The binder covers a stretch of strands and loops, edged by a helix, on a GCN5-related N-acetyltransferase from Arcanobacterium. This surface mixes nonpolar and charged side chains.

Target: MSQDIRFYLRPAARVDAVALHGLRTALFAEITPDDVRDTAADLDELIAILTDPGSTSIWVADVDDELAGYARADALGAGHERMIALNEIGVRADLRRHGLGTKLMYAAIGDMPAYAQGTRTDAETAGKEAEREFFVAHGFTLTEQAGRYIR

Starting design, a three-helix minibinder: MTEKKRLIIVDALFRAENASRASREEVEEARELLREAIRIFSEEGVPFDPDLFRRLTSRLDRREAELDR

Predicted starting complex, target first:
């Protein structure tokens, strides 16, 4: 048996709401530890999205029946005027460097032209640099707006 | 539609999605950008998801309530 981590990508479902909320909260706390968030309101909003997503797409990476990562994208407009915004993407810290982020990005936005928002923080951290390297490696260019990427 | 208009729309989306750290001024700016985005979609005859825009407005409302506490 390979030592590689087995994971499966799938659309998020309503049954994922609590687990996904926990994952998102942990990732936000890692990136912006000083932020105070209304976690109950965040969960209610996530449940609403998972119940009636409209143009929002959420994909999860499943490892051993636990969520390892996720990506959230929004489609705006239609046809040749369609725009894709990659709003959130994150992978559990202990499962990084296994290609999950790349696969989640592809699931959420494919090869399409897209916009992305990196973490908005004043800190110059190793996490911030890793985020930039990830987006640049996937064809994004940092714009003049801090933390805003375009592909 | 023009790239300038596209950037206005996307900026509105990202500011509203990241409102949890916004100042009162930044909330007001995001609301103005959302209104402009709706106007652009209407002018261009491009469909949009009204539920998405309602969710974005709700995020701004929530942040404003936090700032008022």
């Amino acid at each position: 048996m390979s030592q590689d981590i087995r994971f499966y990508l799938r659309p998020a479902a309503r049954v994922d709401a609590v687990a996904l909320h926990g994952l998102r909260t942990a990732l936000f706390a890692e990136i912006t530890p000083d932020d105070v968030r209304d976690t109950a309101a965040d969960l209610d909003e996530l449940i609403a999205i998972l119940t009636d997503p409209g143009s929002t797409s959420i994909w999860v990476a499943d490892v051993d029946d636990e969520l390892a990562g996720y990506a959230r994208a929004d489609a705006l407009g239609a046809g040749h005027e369609r725009m894709i915004a990659l709003n959130e993407i994150g992978v559990r810290a202990d499962l990084r460097r296994h290609g999950l982020g790349t696969k989640l990005m592809y699931a959420a936005i494919g090869d399409m032209p897209a916009y992305a928002q990196g973490t908005r923080t004043d800190a110059e951290t190793a996490g911030k640099e890793a985020e930039r390297e990830f987006f640049v490696a996937h064809g994004f260019t940092l714009t003049e707006q801090a933390g805003r990427y375009i592909r | 539609m023009t790239e300038k208009k596209r950037l206005i729309i996307v900026d509105a989306l990202f500011r509203a999605e990241n409102a949890s750290r916004a100042s009162r001024e930044e909330v007001e700016e995001a609301r103005e950008l959302l209104r402009e985005a709706i106007r652009i979609f209407s002018e261009e005859g491009v469909p949009f998801d009204p539920d998405l825009f309602r969710r974005l407005t709700s995020r701004l409302d929530r942040r404003e309530a936090e700032l008022d506490r």

All structures and binding effects here are computed, and only experiments could confirm them. Mutations are always in the binder, and each mutant is made from and compared with the running best, initially the starting design.

Problem: What follows from Phe41 to Trp in helix 2, with Pro47 to Leu in the next loop?

Solution: Predicted binding is greatly reduced. Phe41 originally rests against target Leu76, Gly77 and Met83, and Pro47 against target Ala78. The mutant has no reliable placement, so added bulk and a loosened loop are only possible causes.

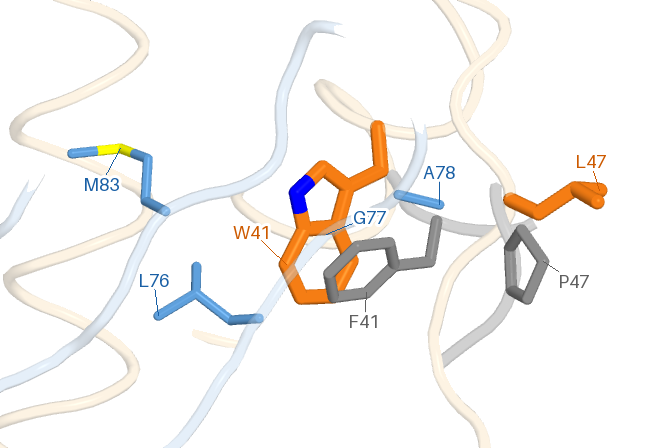
Phe41 to Trp and Pro47 to Leu near target Leu76, Ala78 and Met83, with old side chains gray, new ones orange and target residues blue. Only one of the repeated predictions is pictured each time, with dashes for its possible hydrogen bonds; the description keeps to bonds found in a majority of the models.

Problem: How does Phe14 to Leu, in helix 1, fare?

Solution: It is predicted to be strongly deleterious. The ring lies across target Ala85, Asn87, Tyr115, Ala116, Gln117 and Arg148. No convincing complex forms with leucine, which probably cannot cover this patch as a flat ring does.

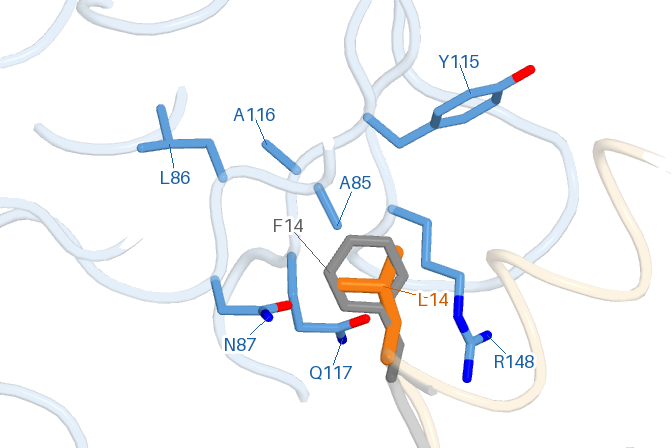
Phe14 to Leu beside target Ala85, Tyr115 and Arg148.

Problem: What about Arg21 to Lys, in the first loop, with Phe41 to Ile?

Solution: The mutant is far less likely to bind, by the model. Arg21 forms a salt bridge with target Asp35. Lysine keeps the charge and isoleucine stays nonpolar, but both change shape, and the uncertain structure cannot assign blame.

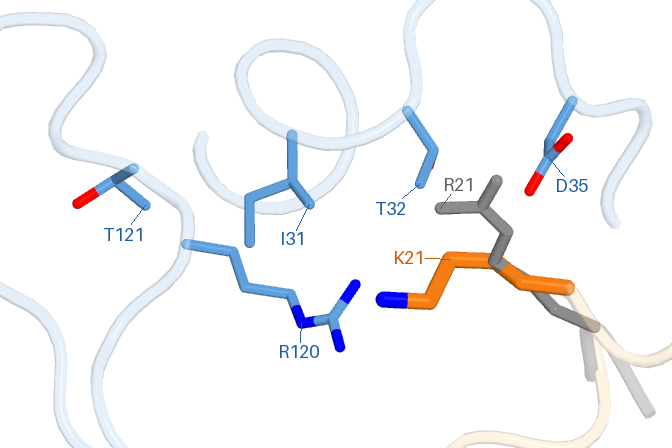
Arg21 to Lys near target Asp35 and Arg120.

Problem: What happens with Leu7 to Tyr in helix 1 and Arg55 to Ala in helix 3?

Solution: Predicted binding drops sharply, leaving no dependable arrangement. Leu7 touches target Tyr115. Arg55 leans on target Ile49 and hydrogen-bonds to Thr56, partners that alanine is presumably too short to reach.

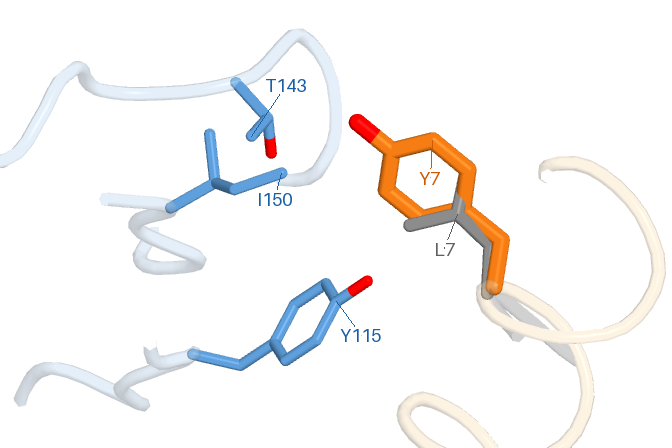
Leu7 to Tyr, overlaid on the earlier pose, near target Tyr115.

Problem: How do Phe14 to Met and, in helix 3, Arg59 to Gln perform?

Solution: Together they are predicted to be very harmful. Flexible methionine replaces the rigid ring, and glutamine cannot keep Arg59's salt bridge with target Glu45. Either could explain why the binder finds no clear position.

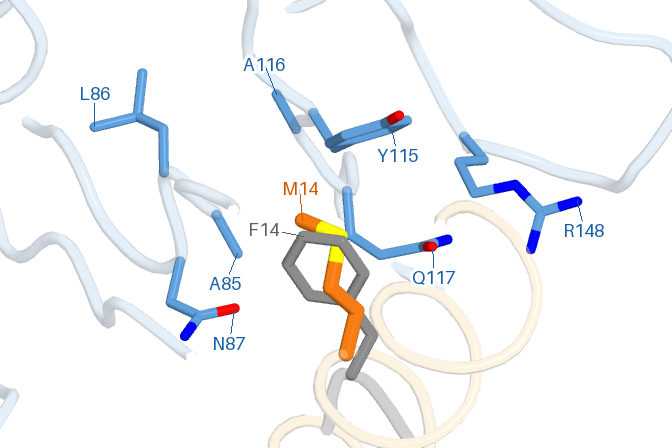
Phe14 to Met beside target Asn87, Tyr115 and Arg148.

Problem: What comes of Asp11 to Ala and Phe14 to Glu, both in helix 1?

Solution: Predicted binding is much reduced, and the binding mode is unresolved. Alanine gives up Asp11's salt bridge with target Arg148, while glutamate brings charge where a nonpolar ring sat.

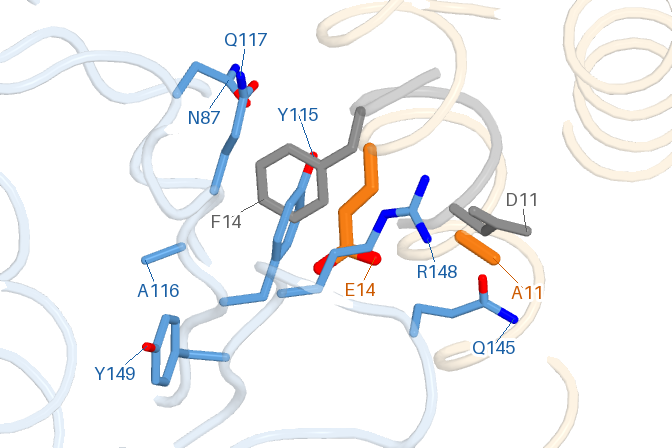
Phe14 to Glu and Asp11 to Ala near target Tyr115 and Arg148.

Problem: What is the effect of Val10 to Thr and Glu17 to Leu, in helix 1, plus Phe41 to Tyr?

Solution: The combination is predicted to be highly deleterious. Val10's contact with target Tyr115 would turn more polar, Glu17's salt bridge with target Arg72 would vanish, and position 41 gains a hydroxyl. No trustworthy structure separates these effects.

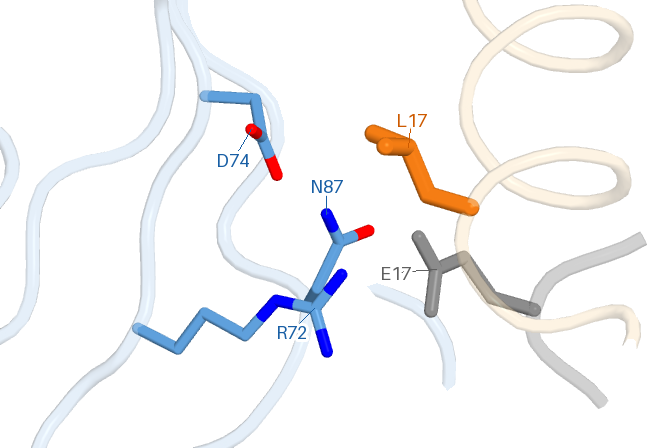
Glu17 to Leu near target Arg72, Asp74 and Asn87.

Problem: How do Glu17 to Arg and Arg59 to Lys fare?

Solution: Predicted binding is improved, and this mutant becomes the running best. Glu17 sits close to target Asp74 and Glu88, which share its charge. Arg17 instead forms salt bridges with target Glu45 and Asp74 and hydrogen-bonds to Thr56, although Arg72 remains close. Lys59 keeps the bridge to target Glu45 and adds Asp42. Positive charge seems to suit this acidic region, but neither mutation is tested alone.

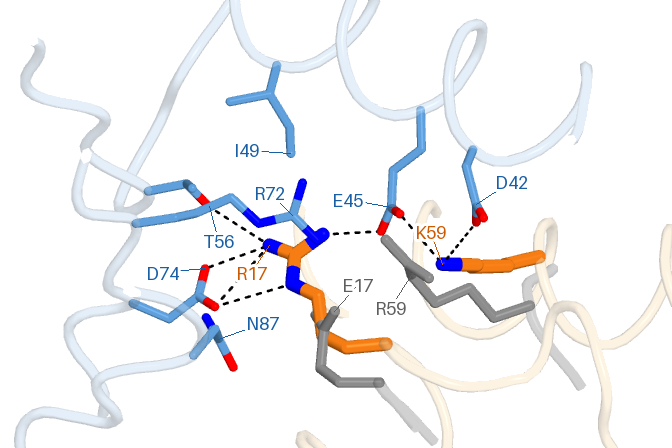
Glu17 to Arg and Arg59 to Lys among target Asp42, Glu45, Arg72 and Asp74.

Problem: What do Met1 to Leu, at the N-terminus, and Phe14 to Lys and Arg15 to Gln, in helix 1, do?

Solution: By the model, binding becomes far less likely, with no settled pose. Met1 hydrogen-bonds to target Glu81 through its backbone, and Arg15 only grazes target Gln145. Losing Phe14's ring is the likeliest cause.

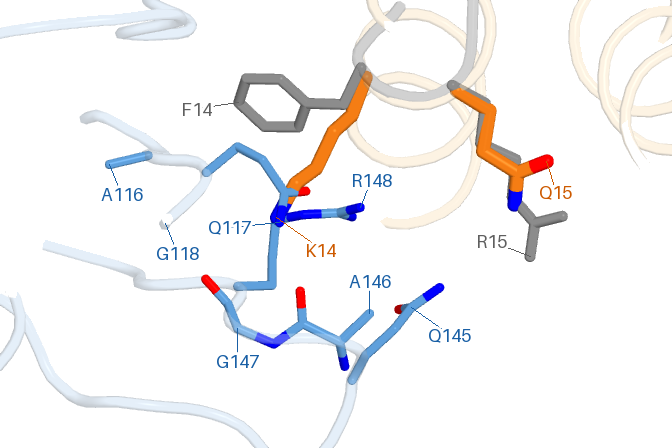
Phe14 to Lys and Arg15 to Gln, overlaid on the earlier pose, near target Gln117, Gln145 and Arg148.

Problem: What about Asp11 to Ile and Leu13 to Asn, in helix 1, with Phe41 to Arg?

Solution: Predicted binding falls steeply, and no credible complex emerges. Isoleucine cannot keep Asp11's polar bonds to target Gln145 and Arg148. Asparagine offers less nonpolar surface than Leu13, which touches target Asp74. Phe41 by now only brushes the target.

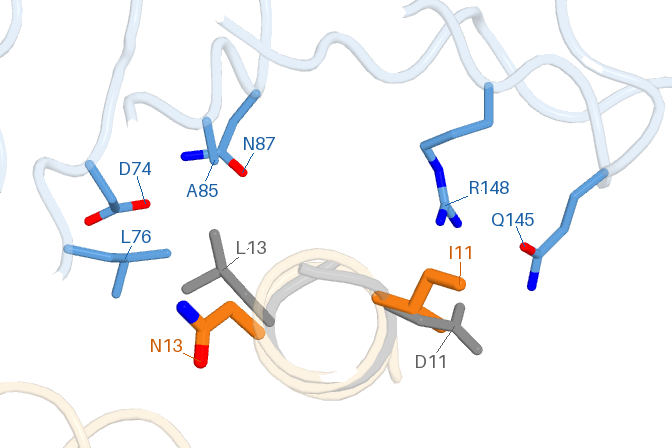
Asp11 to Ile and Leu13 to Asn, overlaid on the earlier pose, near target Asp74, Gln145 and Arg148.

Problem: What follows from Leu13 to Tyr, Phe41 to Leu and, in helix 3, Leu52 to Phe?

Solution: The set is predicted to be strongly beneficial, and all three enter the running best. Tyr13 keeps the contact with target Asp74, extends over Leu76 and Ala85, and hydrogen-bonds to Asp74 and Asn87. A ring with a polar tip plausibly suits this mixed patch, though its share is not isolated. Leu41 skims target Met83, Phe52 adds contact with target Leu76, and Arg17 now meets target Gln117 and the Asn87 backbone.

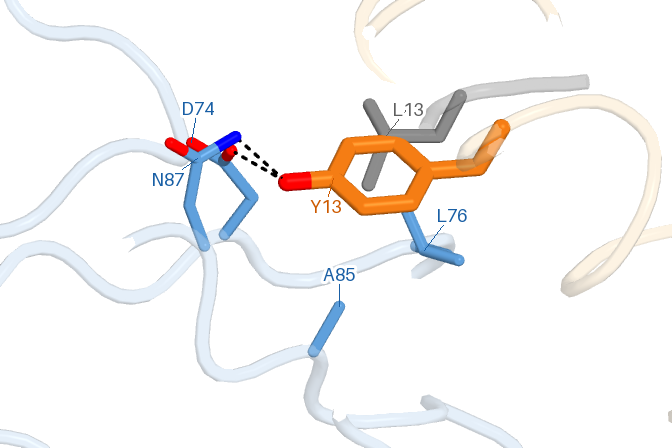
Leu13 to Tyr beside target Asp74, Leu76, Ala85 and Asn87.

Problem: How do Tyr13 to Phe, Phe14 to Tyr and the loop mutation Val46 to Ala perform?

Solution: Predicted binding is greatly reduced, with the placement left uncertain. Position 13 loses its hydrogen-bonding hydroxyl, position 14 gains one that may not fit, and alanine trims Val46's contact surface for target Gly77 and Glu81.

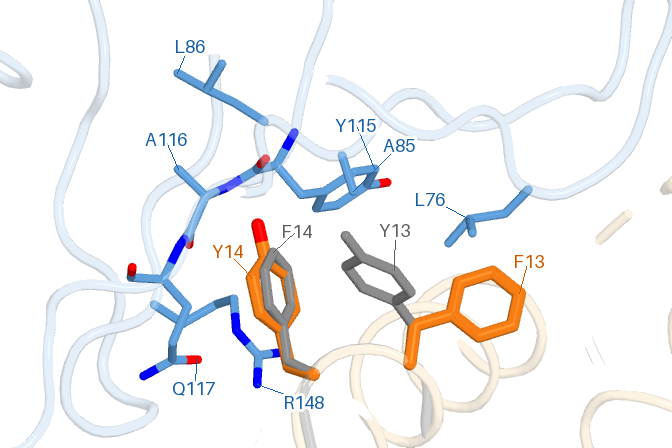
Phe14 to Tyr and Tyr13 to Phe, overlaid on the earlier pose, near target Leu76, Ala85 and Tyr115.

Problem: What is the result of Arg17 to Thr, Val46 to Ile and Lys59 to Arg?

Solution: This mutant is much less likely to bind, by the model. Thr17 hardly reaches target Asn87, losing arginine's backbone hydrogen bond there and its contact with Gln117. Ile46 keeps valine's partners. Arg59 bridges to target Asp42 and Glu45 but approaches the positive Arg24 and Arg72. Lost reach and repulsion may both contribute.

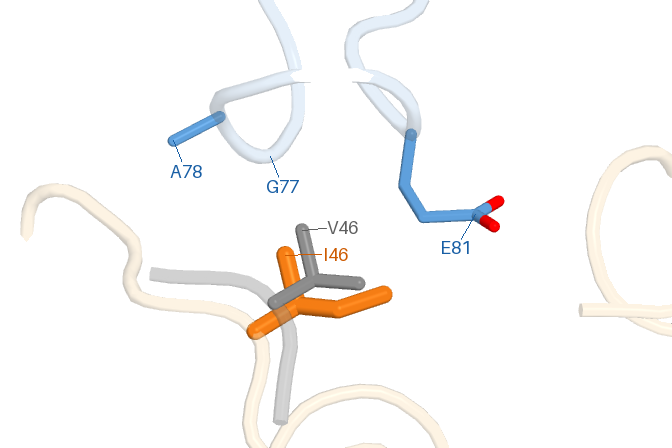
Val46 to Ile near target Gly77, Ala78 and Glu81.

Problem: What does Val10 to Tyr do alone?

Solution: It is predicted to be very harmful. Tyrosine keeps valine's contacts with target Met83 and Tyr115, adds Leu76 and Ile84, and hydrogen-bonds to the Ile84 backbone. Those gains do not explain the result. The bulk may shift helix 1, since Arg17 loses its hold on target Gln117 and the Asn87 backbone.

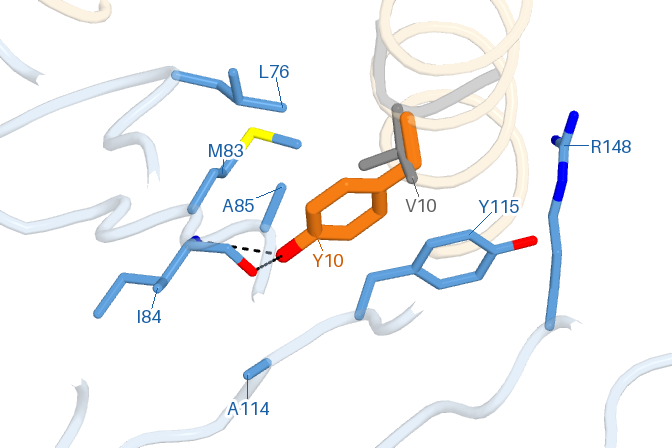
Val10 to Tyr among target Leu76, Met83, Ile84 and Tyr115.

Problem: How do Leu7 to Phe, Val10 to Ile and, in helix 2, Glu26 to Arg fare?

Solution: Predicted binding is reduced. Phe7 trades a faint contact with target Tyr115 for Gln145, and Ile10 keeps valine's partners. The likeliest cost is at position 26, where a salt bridge with target Arg120 becomes a meeting of like charges.

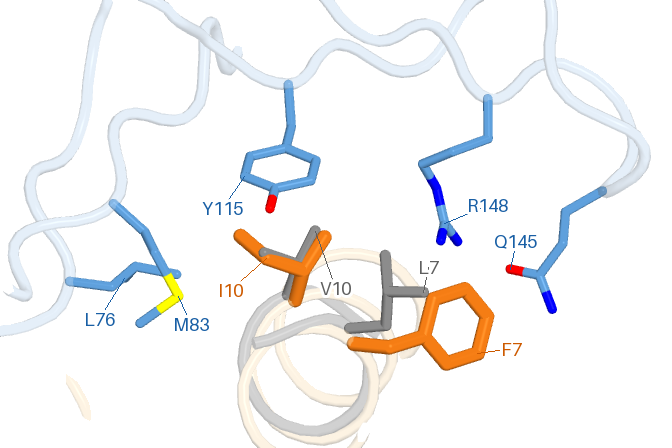
Val10 to Ile and Leu7 to Phe near target Met83, Tyr115 and Gln145.

Problem: What happens with Phe52 to Leu?

Solution: This reversion is predicted to be helpful and is kept. Leucine still touches target Asp74 but leaves Leu76. Elsewhere, Arg21 gains a salt bridge with target Asp122, and Met1 and Pro47 regain contacts with target Glu81 and Ala78. The smaller side chain may let the binder settle better. The earlier gain therefore seems to come from Tyr13, Leu41 or both.

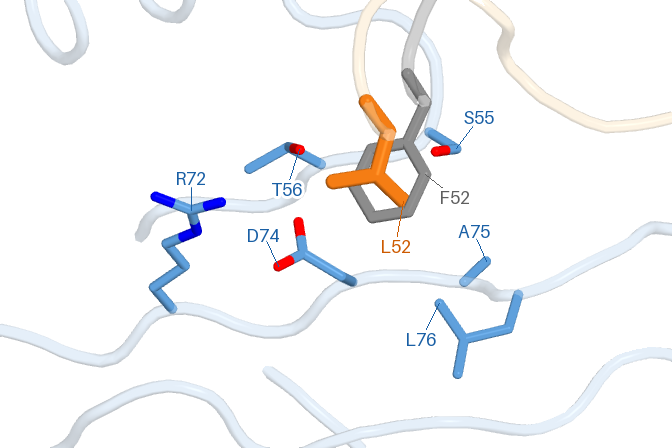
Phe52 to Leu beside target Asp74 and Leu76.

This mutant is the overall best, with predicted binding far above the start. It carries Leu13 to Tyr, Glu17 to Arg, Phe41 to Leu and Arg59 to Lys.

Final design: MTEKKRLIIVDAYFRARNASRASREEVEEARELLREAIRILSEEGVPFDPDLFRRLTSKLDRREAELDR

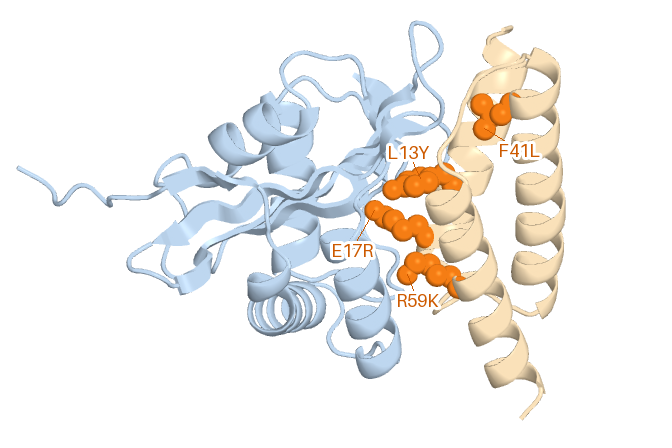
The final complex, target pale blue and binder pale orange, with side chains that differ from the start as orange spheres.

The predictions favor an interface centered on binder helix 1: Phe14 against target Tyr115 and its neighbors, Tyr13 bonding to target Asp74 and Asn87, a long Arg17 reaching target Asn87 and Gln117, and a compact Val10 on target Met83. Around this core they favor opposite charges, pairing binder Asp11, Arg21, Glu26 and Lys59 with target Arg148, Asp35, Arg120 and Glu45, respectively. Single mutations argue against leucine at 14, tyrosine at 10 and phenylalanine at 52, the latter two despite their added contacts. Combined mutations suggest, less firmly, avoiding other replacements of Phe14, a short side chain at 17, loss of the acid at 11 and positive charge at 26.